# A nanobody against a DUF1987 protein, swap by swap

Let's begin with a lysine. It sits near the end of a helix in our target, a DUF1987 domain-containing protein from Carboxylicivirga, and offers a binder both a greasy stalk and a positively charged tip.

Here is the target: MKPLVKEATPKTPYLNFNATNGYFQIAGKSIPENPHNLFDPILEWLDDYTSNPLPETKVDIKLEYFNTSSSVFLLSVLKKLKALYKEGYETNICWYCDKKDDDMIEAGEDYQSIIDIPIKIIEV

And here is our starting nanobody: QVQLVESGGGLVRPGGSLRLSCAASGSSIRSLVVGWYRQAPGKQRELVARIGSRGITKYADSVKGRFTISRDNAKNAVYLQMNSLKPEDTAVYYCNADDLGDIDIDYWGQGTQVTVSS

The predicted pose of the binder on its target:
């Protein structure tokens, strides 16, 4: 399965989704003009991965900022990970945020509550 | 659409065993994540055991080694074998099924009472 790798831009995050080692990373800013161009490939990649996943998957979400349209799609990403977790696969999701960024900390806690599966909030 | 009906509950002495059954109708549970939850009076409903569509199981710490969940897709049914029962296992037990294609939609049975007392 081909990895999903995209370099960051001023408006879109770095992506590194690797099915060989089960490590997924989203980092940077998400303020895309067309969120479907950014997120549809991610969601399609996750559909393929979850059809035959590794026993353990680790996900690092290191978003500095994201807009409202991205928040809806990010929820869709987290729901696919929730399905993986509920099937019984080990699924470790980490939400990284600046310890002084109360808005991003609260955003992580909101997703943690909505998704109702373990998400580690890591303040750095 | 899935309808779930639990059976096999009852009154049992400490140390005894019960086998709960969950019969599903309407649609196949083959692709669903299925589990057992329980709720004691005055307490929140809690997960007891869950089994994924590929057979991976998870158990609450309080029941590990005593309870075994299984599924039989051909019979469209899920089972919970409960051994070494304790008074703290007393609760209404509910069967639950989650649709993996729409994780926000799940199905619940009506529940079956399990009472463990001398």
């Amino acid at each position: 399965m081909k990895p999903l790798v995209k370099e960051a831009t001023p408006k879109t995050p770095y992506l590194n989704f690797n099915a060989t080692n089960g490590y997924f990373q989203i980092a940077g800013k998400s303020i895309p003009e067309n969120p479907h161009n950014l997120f549809d490939p991610i969601l399609e990649w996750l559909d393929d991965y979850t059809s035959n996943p590794l026993p353990e998957t680790k996900v690092d979400i290191k978003l500095e900022y994201f807009n409202t349209s991205s928040s809806v799609f990010l929820l869709s990403v987290l729901k696919k990970l929730k399905a993986l977790y509920k099937e019984g696969y080990e699924t470790n999701i980490c939400w990284y945020c600046d310890k002084k960024d109360d808005d991003m900390i609260e955003a992580g806690e909101d997703y943690q509550s909505i998704i109702d599966i373990p998400i580690k909030i890591i303040e750095v | 659409q899935v309808q779930l009906v639990e059976s096999g509950g009852g009154l049992v002495r400490p140390g005894g065993s019960l086998r709960l059954s969950c019969a599903a109708s309407g649609s196949s549970i083959r692709s669903l994540v299925v589990g057992w939850y329980r709720q004691a009076p005055g307490k929140q409903r809690e997960l007891v055991a869950r089994i994924g569509s590929r057979g991976i199981t998870k158990y609450a710490d309080s029941v590990k080694g005593r309870f075994t969940i299984s599924r039989d897709n051909a019979k469209n049914a899920v089972y919970l074998q409960m051994n070494s029962l304790k008074p703290e296992d007393t609760a209404v037990y509910y069967c639950n099924a989650d649709d993996l294609g729409d994780i926000d939609i799940d199905y619940w049975g009506q529940g079956t009472q399990v009472t463990v007392s001398s």

Every structure and every shift in binding here comes from computation, not experiment. Numbering runs sequentially along each chain, without an antibody scheme.

Our lysine is target K86. The binder meets it with V33 from CDR1, the like-charged R50 from CDR2 and a salt bridge from D98 in CDR3. To one side, CDR2 reaches target S51, E87, G88 and Y89; to the other, CDR3 lies along target K79, K82 and A83. Each design starts from the best so far, which we call the template.

## R50→W and I103→Y

We first try R50→W in CDR2 with I103→Y in CDR3, and predicted binding is greatly reduced. In the template, binder R50 rests against target K86, and binder I103 against target K79 and K82. The rings may be too bulky, but the variant cannot be placed reliably, so its contacts are unknown.

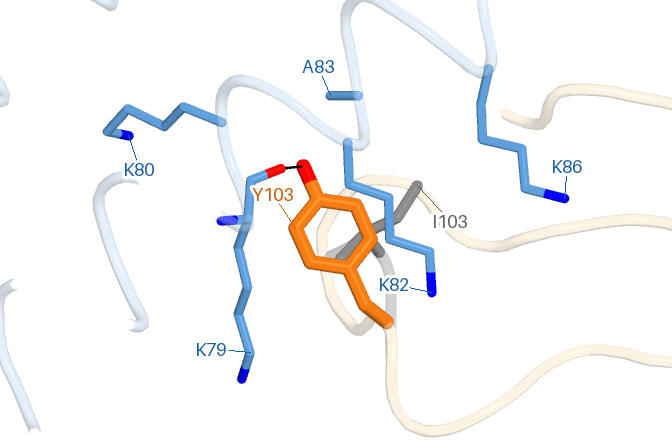
Binder I103→Y near target K79, K82 and K86, with the old side chain gray, the new one orange and target residues blue. The close-ups each come from a single predicted structure, whose polar contacts are dashed; the text follows the consensus of the predictions, so the two can differ.

## K58→G and L100→R

Together, K58→G and L100→R are predicted to weaken binding sharply. Binder K58 normally touches target G88, while binder L100 covers target A83 and E87. No dependable complex emerges. Glycine removes a side chain, and arginine may be unwelcome on a lysine-rich helix.

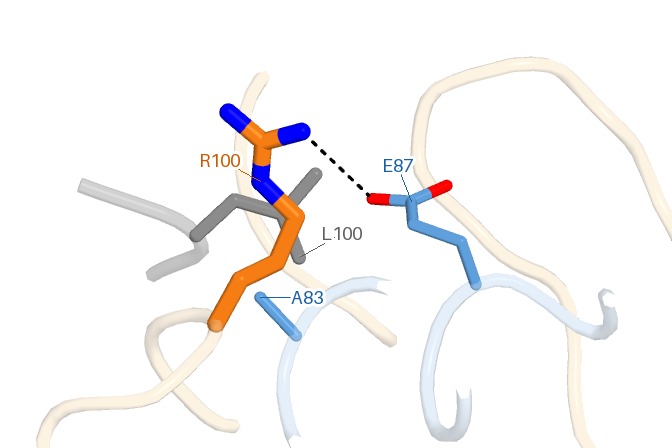
Binder L100→R beside target A83 and E87.

## S31→N, V33→G, D98→N and L100→Y

With S31→N, V33→G, D98→N and L100→Y, predicted binding falls steeply. Binder S31 has no lasting contact to lose, but V33→G strips away the side chain against target K86 and E87, and D98→N neutralizes that lysine's partner. Either could matter, though the new arrangement is uncertain.

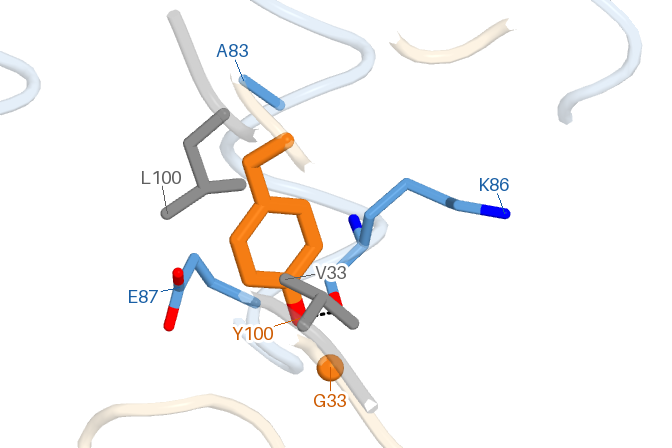
Binder L100→Y and V33→G with target A83, K86 and E87.

## R50→D and D98→Q

Now take R50→D and D98→Q: predicted binding is essentially unchanged. Both new residues only graze target K86. Elsewhere, binder K58 gains a hydrogen bond to the backbone of target Y85, and the backbone of binder D102 gains one to target K79. These gains, with less repulsion, plausibly offset the lost salt bridge. We keep our template.

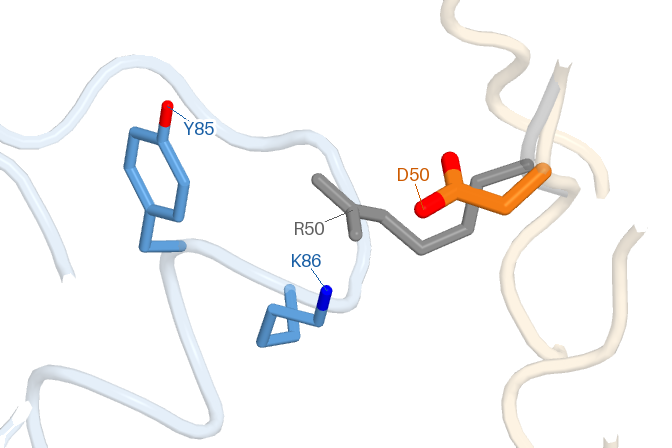
Binder R50→D beside target Y85 and K86.

## G52→Y and L100→N

Pairing G52→Y with L100→N greatly reduces predicted binding. Binder G52 just brushes target E87, perhaps leaving no room for a ring, and asparagine makes the binder's contact site for target A83 polar. Without a trustworthy structure, both explanations remain guesses.

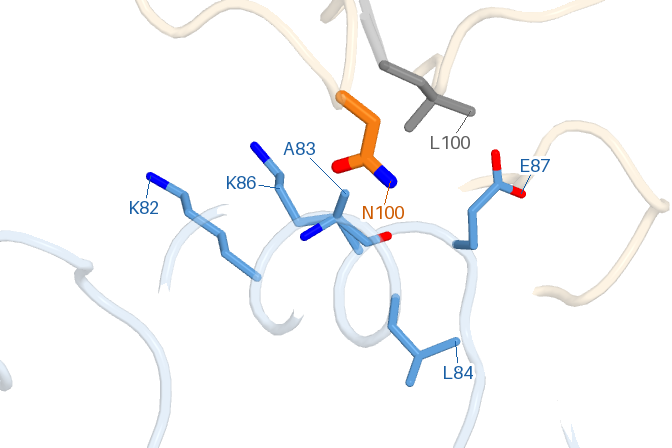
Binder L100→N, overlaid on the template's pose, near target A83, K86 and E87.

## R50→K, S53→E, R54→Y and L100→V

This design combines R50→K, S53→E, R54→Y and L100→V, and is predicted to bind far more weakly. In the template, binder S53 hydrogen-bonds to target E87, and binder R54 to target Y89 and the S51 backbone. The variant's placement is unresolved, but glutamate facing glutamate would likely repel.

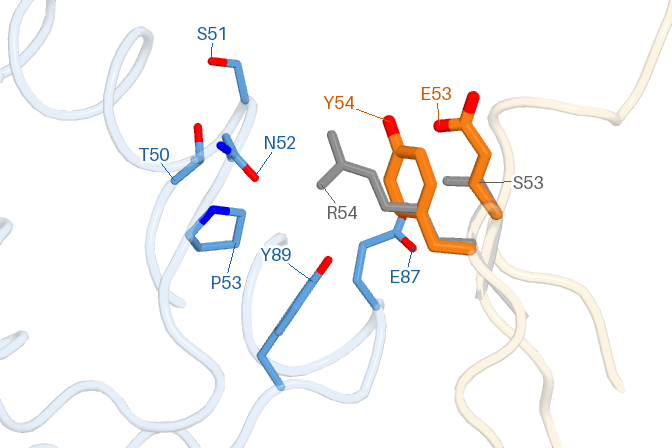
Binder R54→Y and S53→E, overlaid on the template's pose, near target S51, E87 and Y89.

## R54→Y and L100→M

Predicted binding is much reduced by R54→Y with L100→M, and no clear binding geometry appears. Methionine stays hydrophobic, whereas tyrosine cannot match arginine's spread of hydrogen-bond donors toward target S51 and Y89. That casts suspicion on R54→Y, although neither swap is tested alone.

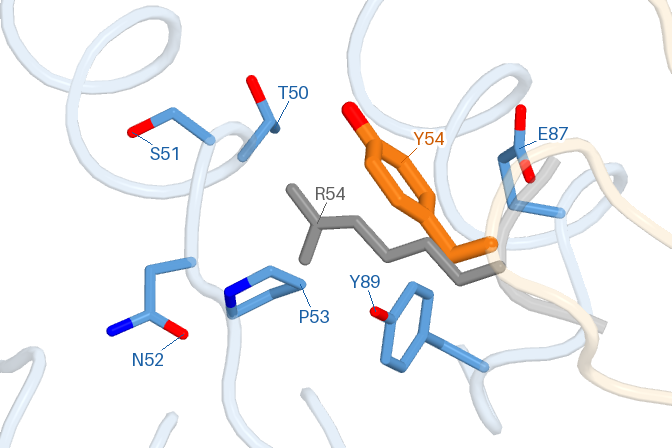
Binder R54→Y among target T50, S51 and Y89.

## R50→Q, G52→S, D98→Q and D104→S

Next come R50→Q, G52→S, D98→Q and D104→S, predicted to weaken binding severely. The new contacts cannot be read. Binder Q98 cannot form a salt bridge to target K86, yet it is tolerated alongside R50→D, so the accompanying swaps probably matter.

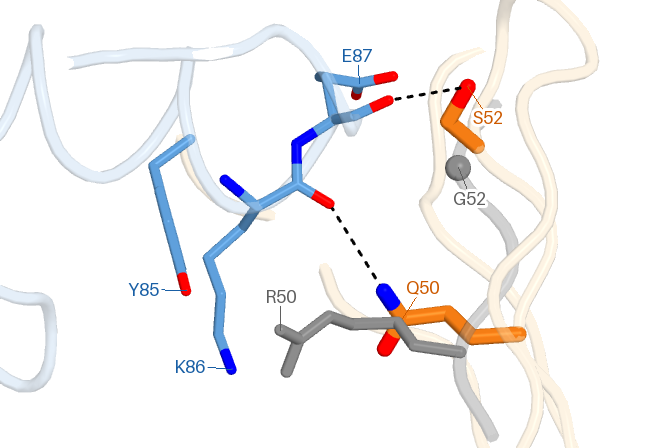
Binder R50→Q and G52→S beside target Y85, K86 and E87.

## S53→R, R54→Q, I56→T and L100→N

Applying S53→R, R54→Q, I56→T and L100→N brings a large drop in predicted binding. Binder I56 ordinarily nestles against target G88 and Y89, next to CDR2's hydrogen bonds. We get no reliable complex, perhaps because those bonds and the nonpolar contacts are disturbed together.

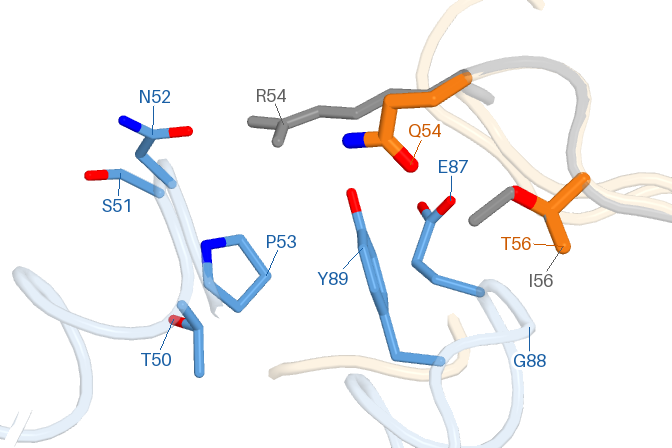
Binder R54→Q and I56→T, overlaid on the template's pose, near target S51, G88 and Y89.

## V33→A, K58→P, D98→P and L100→V

What about V33→A, K58→P, D98→P and L100→V? Predicted binding is heavily reduced, with no settled position for the nanobody. Smaller side chains offer less cover for target A83, K86 and E87, the bridging acid is gone, and prolines may distort the binder's backbone.

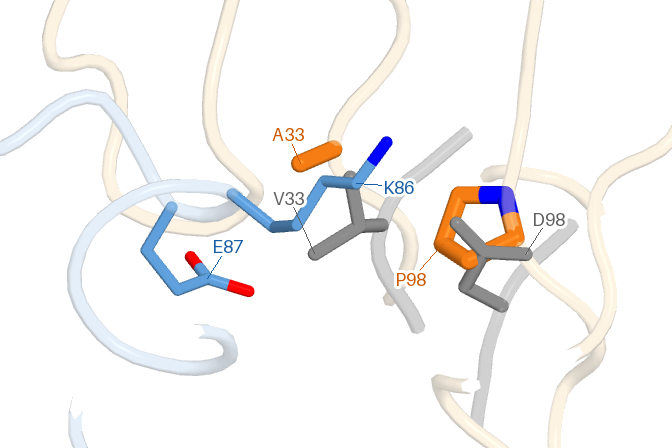
Binder V33→A and D98→P with target K86 and E87.

## R50→Y and G52→H

The swaps R50→Y and G52→H are predicted to weaken binding greatly. The original residues lie against target K86 and lightly against E87, respectively. Rings here might crowd the helix end, though the model is too uncertain to show it.

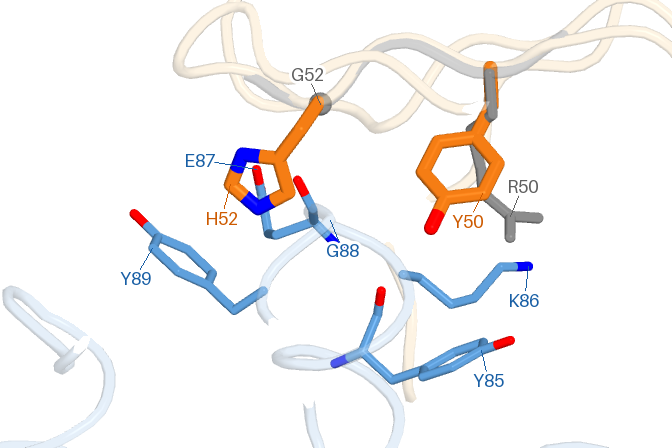
Binder R50→Y and G52→H, overlaid on the template's pose, along target Y85 through Y89.

## G52→K, S53→D, R54→L and I56→L

Rewriting CDR2 with G52→K, S53→D, R54→L and I56→L leaves predicted binding far lower. We have only the old contacts to reason from: aspartate would face acidic target E87, and leucine's side chain cannot hydrogen-bond to target S51 or Y89.

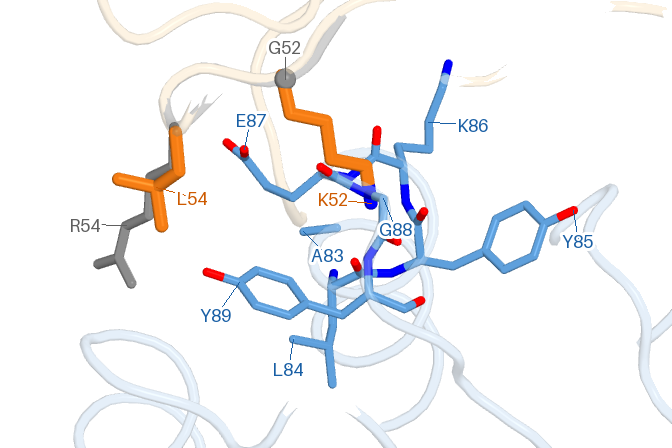
Binder R54→L and G52→K, overlaid on the template's pose, near target K86, E87 and Y89.

## V33→Q, G52→H, I56→H and I103→Y

For V33→Q, G52→H, I56→H and I103→Y, the prediction is much weaker binding. Compact nonpolar side chains that meet the target from K79 to Y89 become larger and more polar. That may spoil the fit, but no credible placement is available to check.

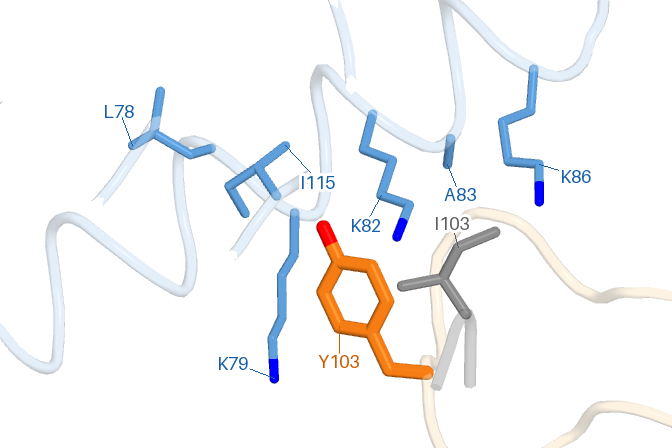
Binder I103→Y, overlaid on the template's pose, near target K79, K82 and A83.

## D98→E and D104→E

In CDR3, D98→E and D104→E are predicted to strengthen binding. Binder E98 keeps the salt bridge to target K86. Binder D104 has no steady partner, but E104 lies against target K82 and forms a salt bridge with it. Glutamate's extra carbon plausibly supplies the reach, though we cannot divide the credit between the swaps. Both enter the new template.

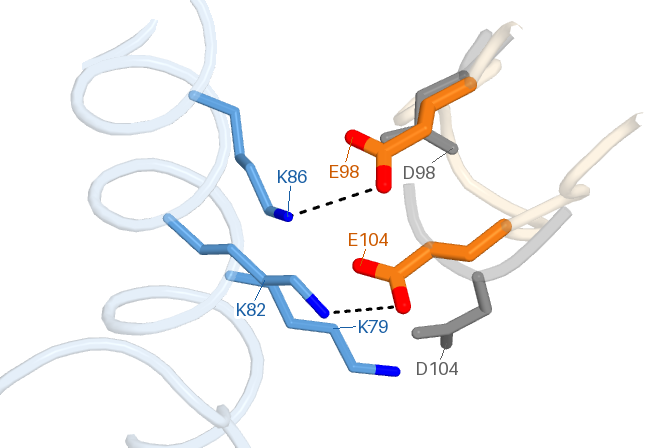
Binder D104→E and D98→E with target K79, K82 and K86.

## K58→V, D102→P, I105→L and D106→E

To that template we add K58→V, D102→P, I105→L and D106→E, and predicted binding is improved. Binder V58 merely skims target G88, where lysine makes fuller contact, and the three CDR3 positions have no persistent target contact before or after. The contacts do not explain this gain. All four swaps carry forward.

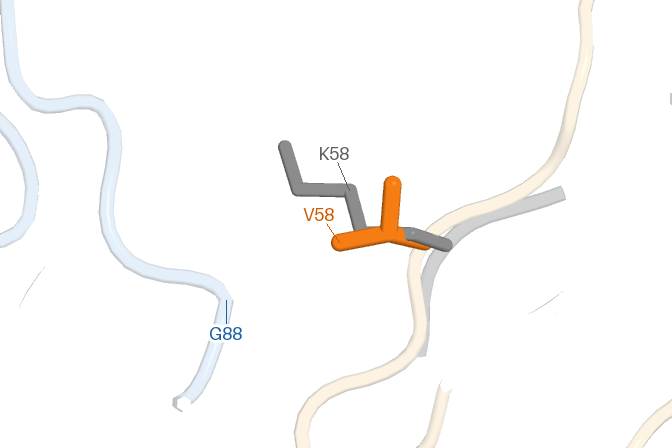
Binder K58→V beside target G88.

## What this target wants

Our best design carries K58→V, D98→E, D102→P, D104→E, I105→L and D106→E. It is predicted to bind far better than the start, with moderate confidence in the modelled interface.

Here is its sequence: QVQLVESGGGLVRPGGSLRLSCAASGSSIRSLVVGWYRQAPGKQRELVARIGSRGITVYADSVKGRFTISRDNAKNAVYLQMNSLKPEDTAVYYCNAEDLGPIELEYWGQGTQVTVSS

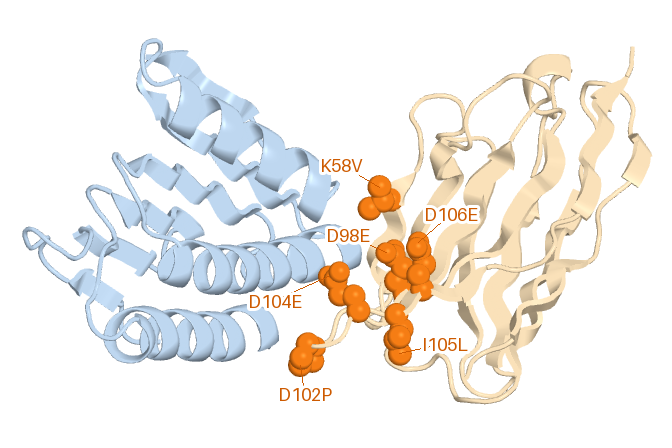
The final complex, with the target pale blue, the binder pale orange and side chains that differ from the start as orange spheres.

The predictions favor long acidic side chains facing the helix lysines: binder E98 at target K86, and binder E104 bridging to target K82 while resting against K79. Around them, they favor aliphatic residues: binder V33 against target K86 and E87, binder I56 against target G88 and Y89, and binder L100 against target A83 and K86.

In CDR2, they favor keeping the hydrogen-bond donors: small S53 for target E87, and long R54 for target Y89 and the T50 and S51 backbone. Binder R50 bonds to the backbone of target K86, but appears replaceable in at least one combination.

They disfavor designs that give binder G52 a side chain, put a charge at binder position 53, place rings at binder positions 50 or 103, or replace binder R54 or L100. Those swaps always come with others, so treat each warning as an inference.